# Mutating a minibinder against ribosomal protein bL9

The target is the large ribosomal subunit protein bL9 from the Parcubacteria group.

Target sequence: MRVIFLKDVPQVAKKGEVKNVADGYGRNFLMARGLAKEATPGAVAELEAGEKQERVKLQLEKEKYRELEKKLSNLTLSFALKLGEGGETFGSVSAAKIIEALAARGIKIGKEHLLLTHSLKTLGVHDVEVRFPHQVTAMVKVEIEKAG

Starting binder sequence: DNSLERAEAVLGDPAKMLAFYLEQQVRDSKLRDKYEELQKEKPNKKLEKKIKKVDKYTNEFLMALIAGDKKGMQKALKKFMKALLAWEKEIKKQ

Predicted structure:
Amino acid sequence: MRVIFLKDVPQVAKKGEVKNVADGYGRNFLMARGLAKEATPGAVAELEAGEKQERVKLQLEKEKYRELEKKLSNLTLSFALKLGEGGETFGSVSAAKIIEALAARGIKIGKEHLLLTHSLKTLGVHDVEVRFPHQVTAMVKVEIEKAG
Amino acid sequence: DNSLERAEAVLGDPAKMLAFYLEQQVRDSKLRDKYEELQKEKPNKKLEKKIKKVDKYTNEFLMALIAGDKKGMQKALKKFMKALLAWEKEIKKQ
């Protein structure tokens, strides 16, 4: 009989595999333990359609992140910090400020995507890395100018 | 290869007998696919008799497992392995 595995069975099969097995093994061991179900033509067709639909969803998600990567790579965020008498900056540009500025421009990212270990305190242009799922990465330019 | 020796090595332990039996189900599945292809092209009663023995001893092993019958598991596993190898050998002659 043909069966669809519902769970990974070590050294035997992975979840979603279809295998031809002895009827007694399929019914009295695999199905009896909830490890597989009968692979009727309808069940196989449904499995194949679901796998195709999942692949399409993953492709669309990957393209969404690639479009975000392009937008971020062409973007420069501008911030201003006050200078003291010695030329030192007052305040800093944190991950939270960068995320807020991106959100104001319609780009929503989580703190987990932004690779910033220390707040930015120096004038000039800084490259900040953003990592998305599917190995998509971007560099956002953050420009810090003198207030006034 | 050494499948009969490996079967003998596990006869003292029901958990090891089950693990070995499950490993052989992968082999059975591949042979069963090839058997079905051969039978569609030309029905072969010799192959049919051999698969029936494999299925018989598969059922005997599972019934012994459910009953907790260690001696029944040992006898069925030995017969199963001999039947599987004989079936495989005949398939390879085709």

All structures and effects described here are computed predictions, and no binding has been measured.

## The polar and aromatic contacts of helix 2

The first mutant carries D33→E and E36→D in binder helix 2. D33 grazes target N20, and E36 hydrogen-bonds to it. In summary, the pair is a predicted setback against the starting design, which remains our reference, the best design so far. D36 keeps the hydrogen bond and binder N59 gains one to target N28, but binder L18 and L65 lose contact with target F29. Changing the lengths of these acids may tilt the binder away from that ring.

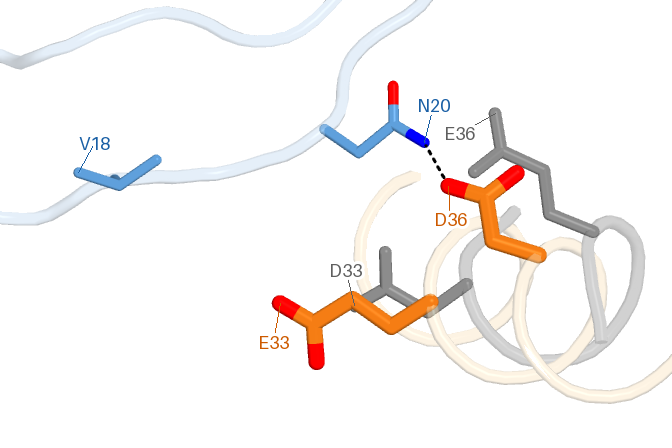
Binder mutations E36→D and D33→E near target V18 and N20, with old side chains gray, new ones orange and target residues blue. The close-ups each come from a single predicted structure, whose polar contacts are dashed; the text goes by what most predictions agree on, which may be fewer bonds.

Next come Y21→K, D28→E and D33→W. Binder Y21 rests against target Y25, while D28 and D33 skim target A22 and N20, respectively. The predicted call is greatly reduced binding, with no reliable placement of the binder. Trading an aromatic neighbor of target Y25 for a charge may be costly, though either other mutation could contribute.

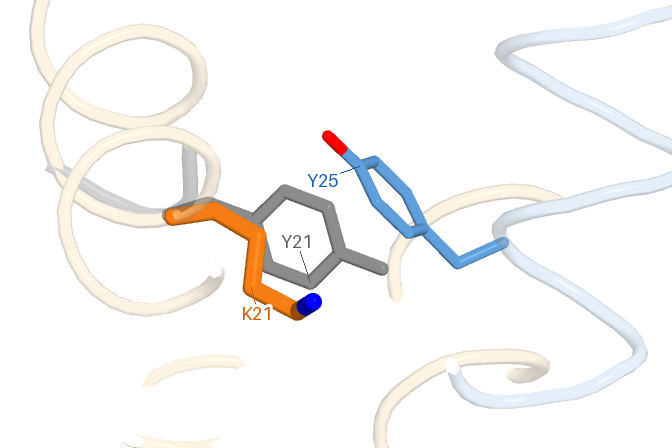
Y21→K overlaid on the reference pose, beside target Y25.

## Where helices 2 and 3 meet the target

L22→W and Q25→V in helix 2 accompany D55→L in helix 3. Binder L22 touches target Y25 and F29, Q25 touches target Y25, and D55 brushes target A22. Introducing all three sharply lowers predicted affinity and leaves the pose uncertain. Tryptophan may be too bulky beside the two rings, but its effect is not isolated.

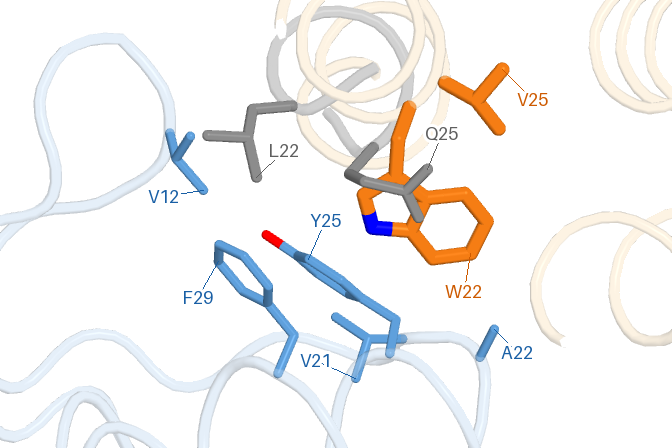
L22→W and Q25→V overlaid on the reference pose, with target V12, V21, A22, Y25 and F29.

Another mutant combines L22→F, E36→Q and L65→F. Both binder leucines contact target F29, L22 also meets target Y25, and E36 bonds to target N20. This binder is predicted to underperform the reference, and its position is unresolved. Aromatic rings can pair well, but larger side chains here may crowd target F29.

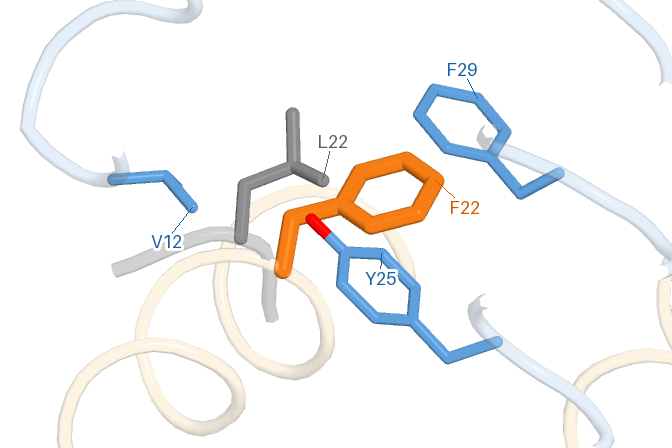
L22→F with target V12, Y25 and F29.

D33→A and E36→F remove two binder acids near target N20, the first a marginal contact and the second a hydrogen-bond partner. The computed verdict is a setback, without a dependable pose. Phenylalanine's side chain cannot replace that hydrogen bond, which may account for part of the loss.

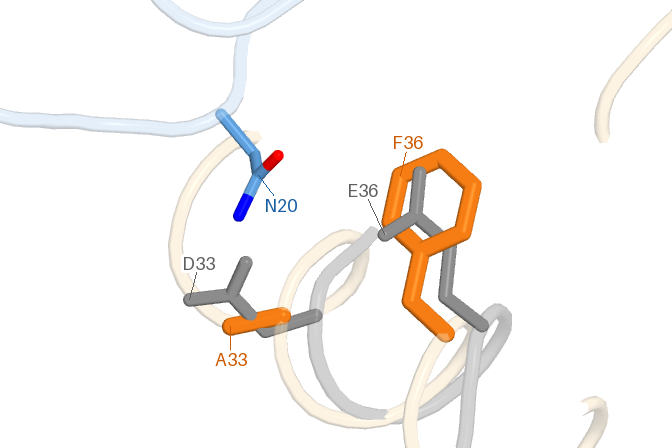
E36→F and D33→A beside target N20.

Now consider S29→D with L65→R. Binder S29 hydrogen-bonds to the backbone of target N20, and L65 lies against target F29. The prediction is much weaker binding, and no trustworthy complex emerges. Either charge could be responsible: aspartate lacks serine's hydroxyl donor, and arginine makes a nonpolar contact harder to bury.

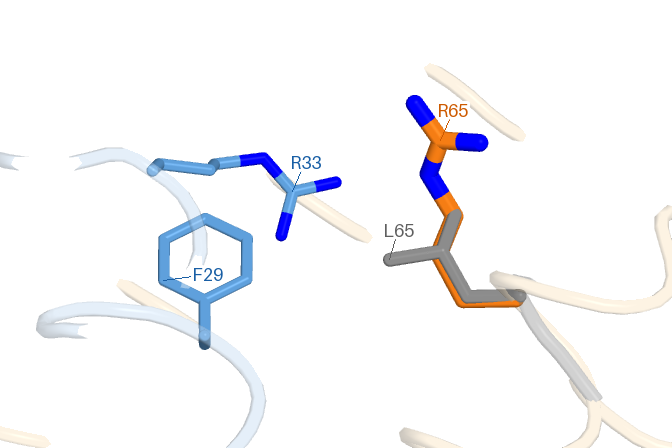
L65→R overlaid on the reference pose, near target F29 and R33.

L22→M and R32→K each preserve the broad character of the side chain. Binder L22 meets target Y25 and F29, while R32 lies along target N20, V21 and A22. Introducing the pair greatly lowers expected affinity, with no settled binding geometry. Shape may matter, since methionine lacks leucine's branch and lysine lacks arginine's flat guanidinium group.

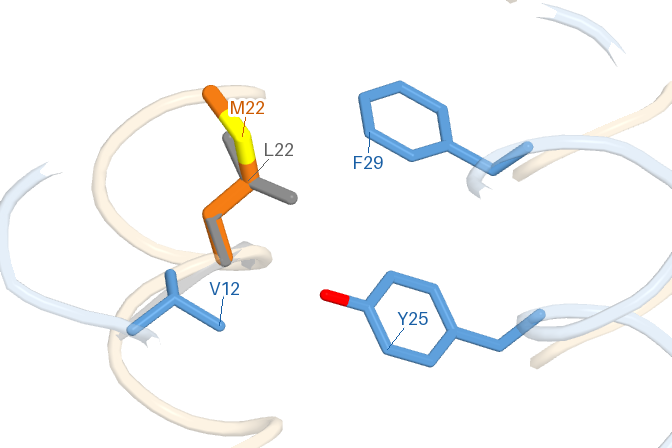
L22→M overlaid on the reference pose, with target V12, Y25 and F29.

R32→L replaces the same arginine along target N20 to A22, and N59→Q lengthens a helix 3 residue that just reaches target G24. The binder carrying both falls far below the reference in predicted binding and cannot be placed reliably. Two different replacements now suggest that R32 matters, although neither comes alone.

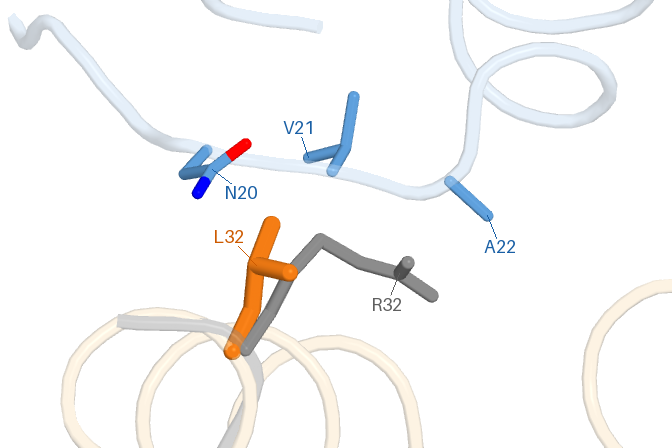
R32→L overlaid on the reference pose, beside target N20, V21 and A22.

## Around target V12, Y25 and F29

The next mutant carries Y21→F and V26→N in helix 2. Binder Y21 contacts target Y25, and V26 contacts V12 in a target loop. In summary, this is a predicted improvement, and it becomes the reference. F21 keeps the ring contact, so the hydroxyl appears dispensable. N26 hydrogen-bonds to target K19 and the backbone of target Q11. Those bonds may help, but the gain could also come from F21.

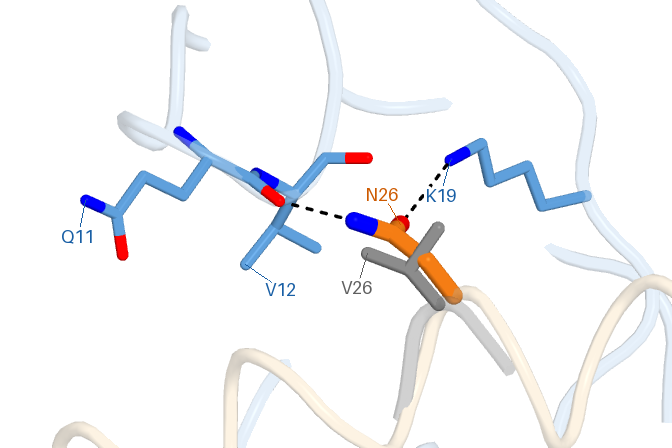
V26→N with target Q11, V12 and K19.

F21→L and Q25→I alter two binder residues that lean on target Y25. The predicted call is reduced binding. I25 reaches target V12 as well as Y25, but L21 has no lasting contact, and binder L22 and L65 lose target F29. The ring at position 21 may help seat the whole hydrophobic face, though isoleucine could also shift it.

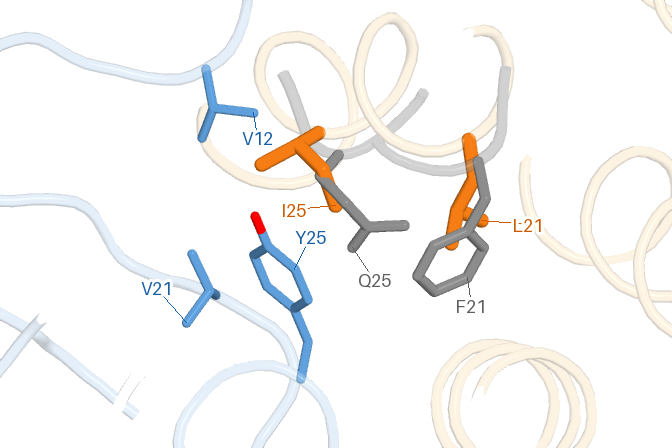
Q25→I and F21L's neighborhood, showing both mutations with target V12, V21 and Y25.

L18→I comes alone, at a helix 2 residue touching target F29. Introducing it lowers predicted affinity, and I18 makes no consistent target contact. The two side chains are isomers, so the likely cause is shape: isoleucine branches closer to the backbone and may present less surface to the ring.

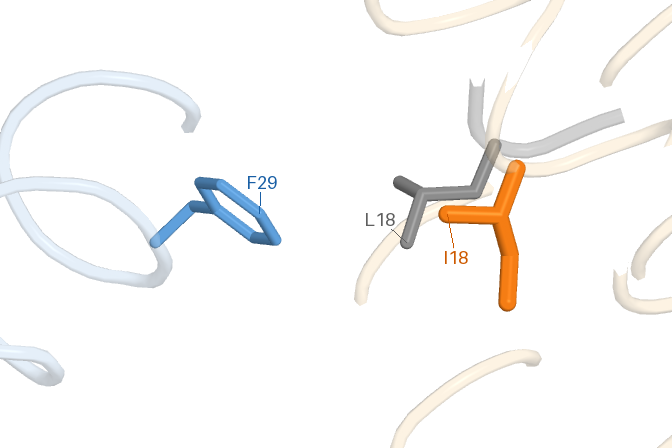
L18→I beside target F29.

L18→R, L22→M and S29→Q come together. Binder L18 touches target F29, L22 touches target Y25 and F29, and S29 bonds to the target N20 backbone. This mutant is modelled to bind far less well than the reference, with no credible pose. A charge beside the ring or an overlong replacement for serine could each disrupt the fit.

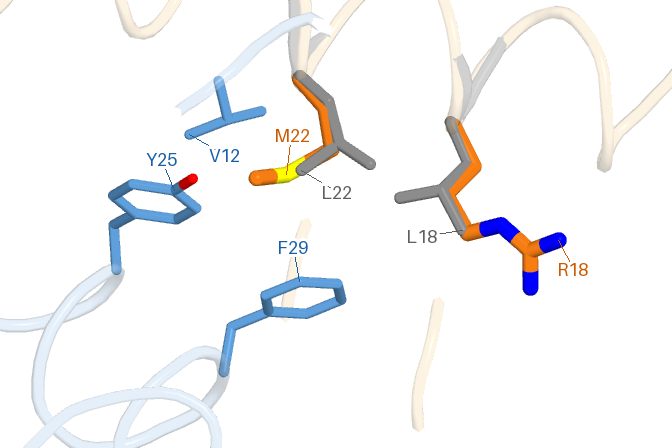
L22→M and L18→R overlaid on the reference pose, with target V12, Y25 and F29.

L22→N alone puts a small amide where the binder's leucine meets target Y25 and F29. The computed verdict is an improvement, and N22 joins the reference. It hydrogen-bonds to target Y25 while contacting target V12 and F29. Tyrosine offers a polar hydroxyl as well as a ring, and asparagine probably exploits that mixed character without adding bulk.

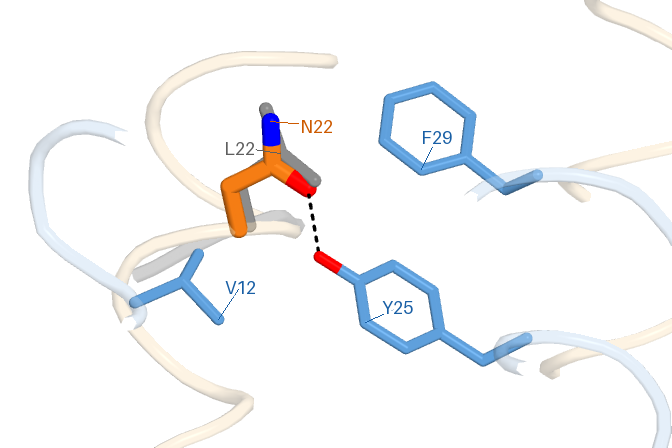
L22→N with target V12, Y25 and F29.

Next are Q25→V, N26→V and M63→A. Binder Q25 touches target Y25; N26 touches target V12 and bonds to target Q11 and K19; M63 in helix 3 has no persistent target contact. The prediction is enhanced binding, and all three carry forward. V25 contacts target V12 and Y25, V26 retains only target V12, and A63 stays out of steady contact. A continuous nonpolar patch may outweigh the lost hydrogen bonds, though no single mutation can claim the credit. Q25→V also appeared with L22→W and D55→L, so a poor combination need not rule out each of its members.

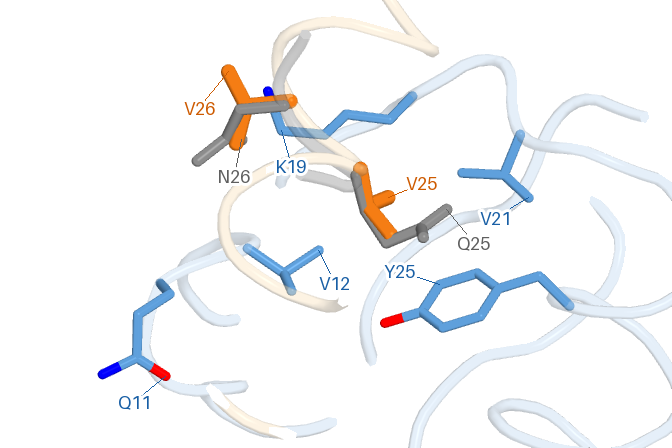
N26→V and Q25→V with target Q11, V12, K19, V21 and Y25.

## Target Q11 and the N20 strand

A7→M in helix 1 accompanies A19→R and K40→A in helix 2. Binder A19 grazes target Q11, while the other two make no regular target contact. Introducing these mutations leaves predicted affinity about the same, so the reference stands. R19 still only brushes target Q11, and M7 and A40 gain nothing, suggesting that these positions are peripheral.

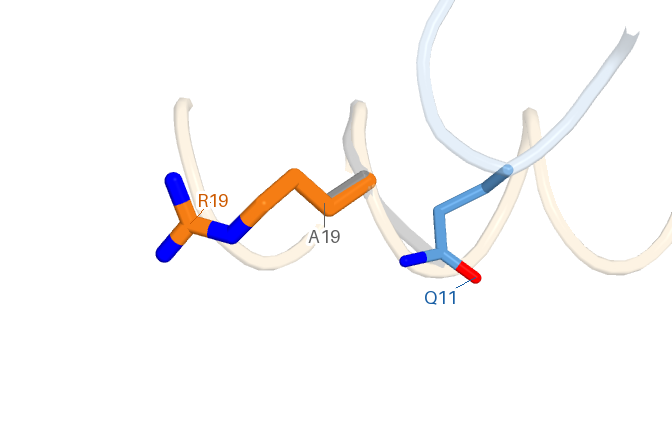
A19→R from the triple mutant, beside target Q11.

A19→R now comes alone, replacing the alanine that skims target Q11. This binder roughly matches the reference in predicted binding and is not kept. R19 now rests against target Q11, but the contacts do not explain why the closer approach brings no gain.

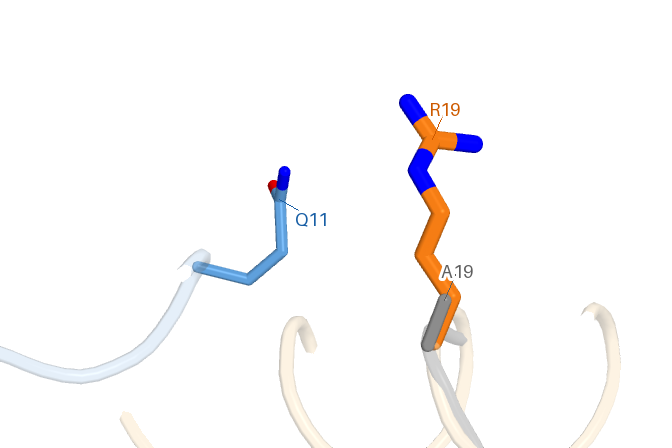
A19→R as a single mutation, beside target Q11.

S29→D and R32→W change the binder serine that bonds to the target N20 backbone and the arginine spanning target N20 to A22. In summary, the pair is a large predicted setback, with no well-defined pose. As with earlier changes at these positions, the likely problem is a poorer fit to the target strand, but the two effects cannot be separated.

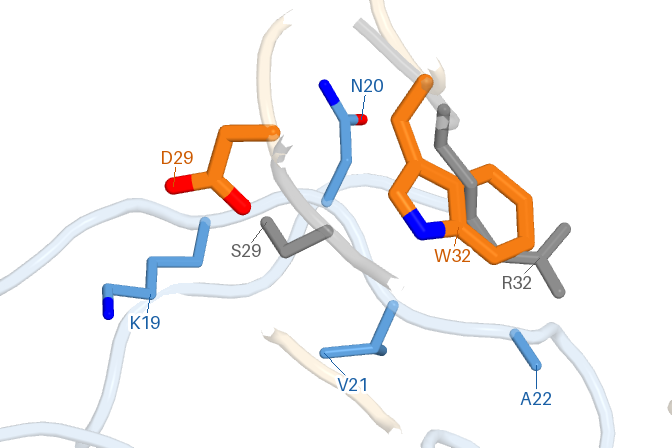
R32→W and S29→D with target K19, N20, V21 and A22.

## The interface as a whole

The best design carries Y21→F, L22→N, Q25→V and M63→A, with position 26 back to valine. It is predicted to bind far better than the start, and its interface is modelled with confidence.

Final binder sequence: DNSLERAEAVLGDPAKMLAFFNEQVVRDSKLRDKYEELQKEKPNKKLEKKIKKVDKYTNEFLAALIAGDKKGMQKALKKFMKALLAWEKEIKKQ

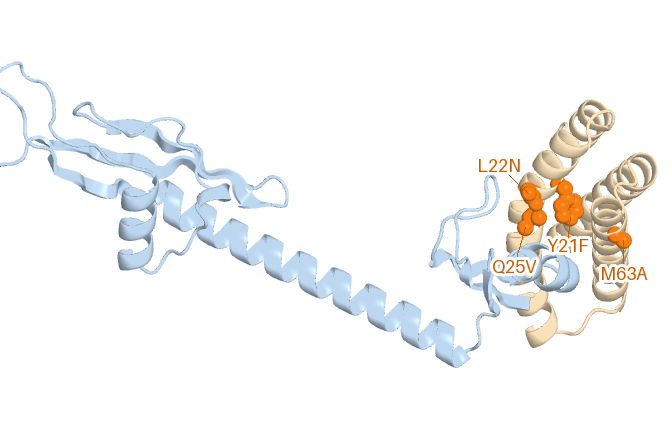
The final complex, with the target pale blue, the binder pale orange and side chains that differ from the start as orange spheres.

The predictions favor a closely fitted, mostly nonpolar face over target V12, Y25 and F29. Binder leucines 18, 62 and 65 cover target F29, while L62 and an aromatic ring at 21 meet target Y25. Valines at binder 25 and 26 cover target V12, although asparagine is also accommodated at 26. At binder 22, the preference is for a small amide that hydrogen-bonds to target Y25, the only gain traced to a single mutation. Along target N20 to A22, the predictions favor keeping the binder's small hydroxyl at S29, long arginine at R32 and hydrogen-bonding glutamate at E36.

They disfavor isoleucine at binder 18. With less certainty, because the mutations come in groups, they also argue against larger side chains at 22 and 65, positive charges at 18, 21 and 65, and replacing S29, R32 or E36.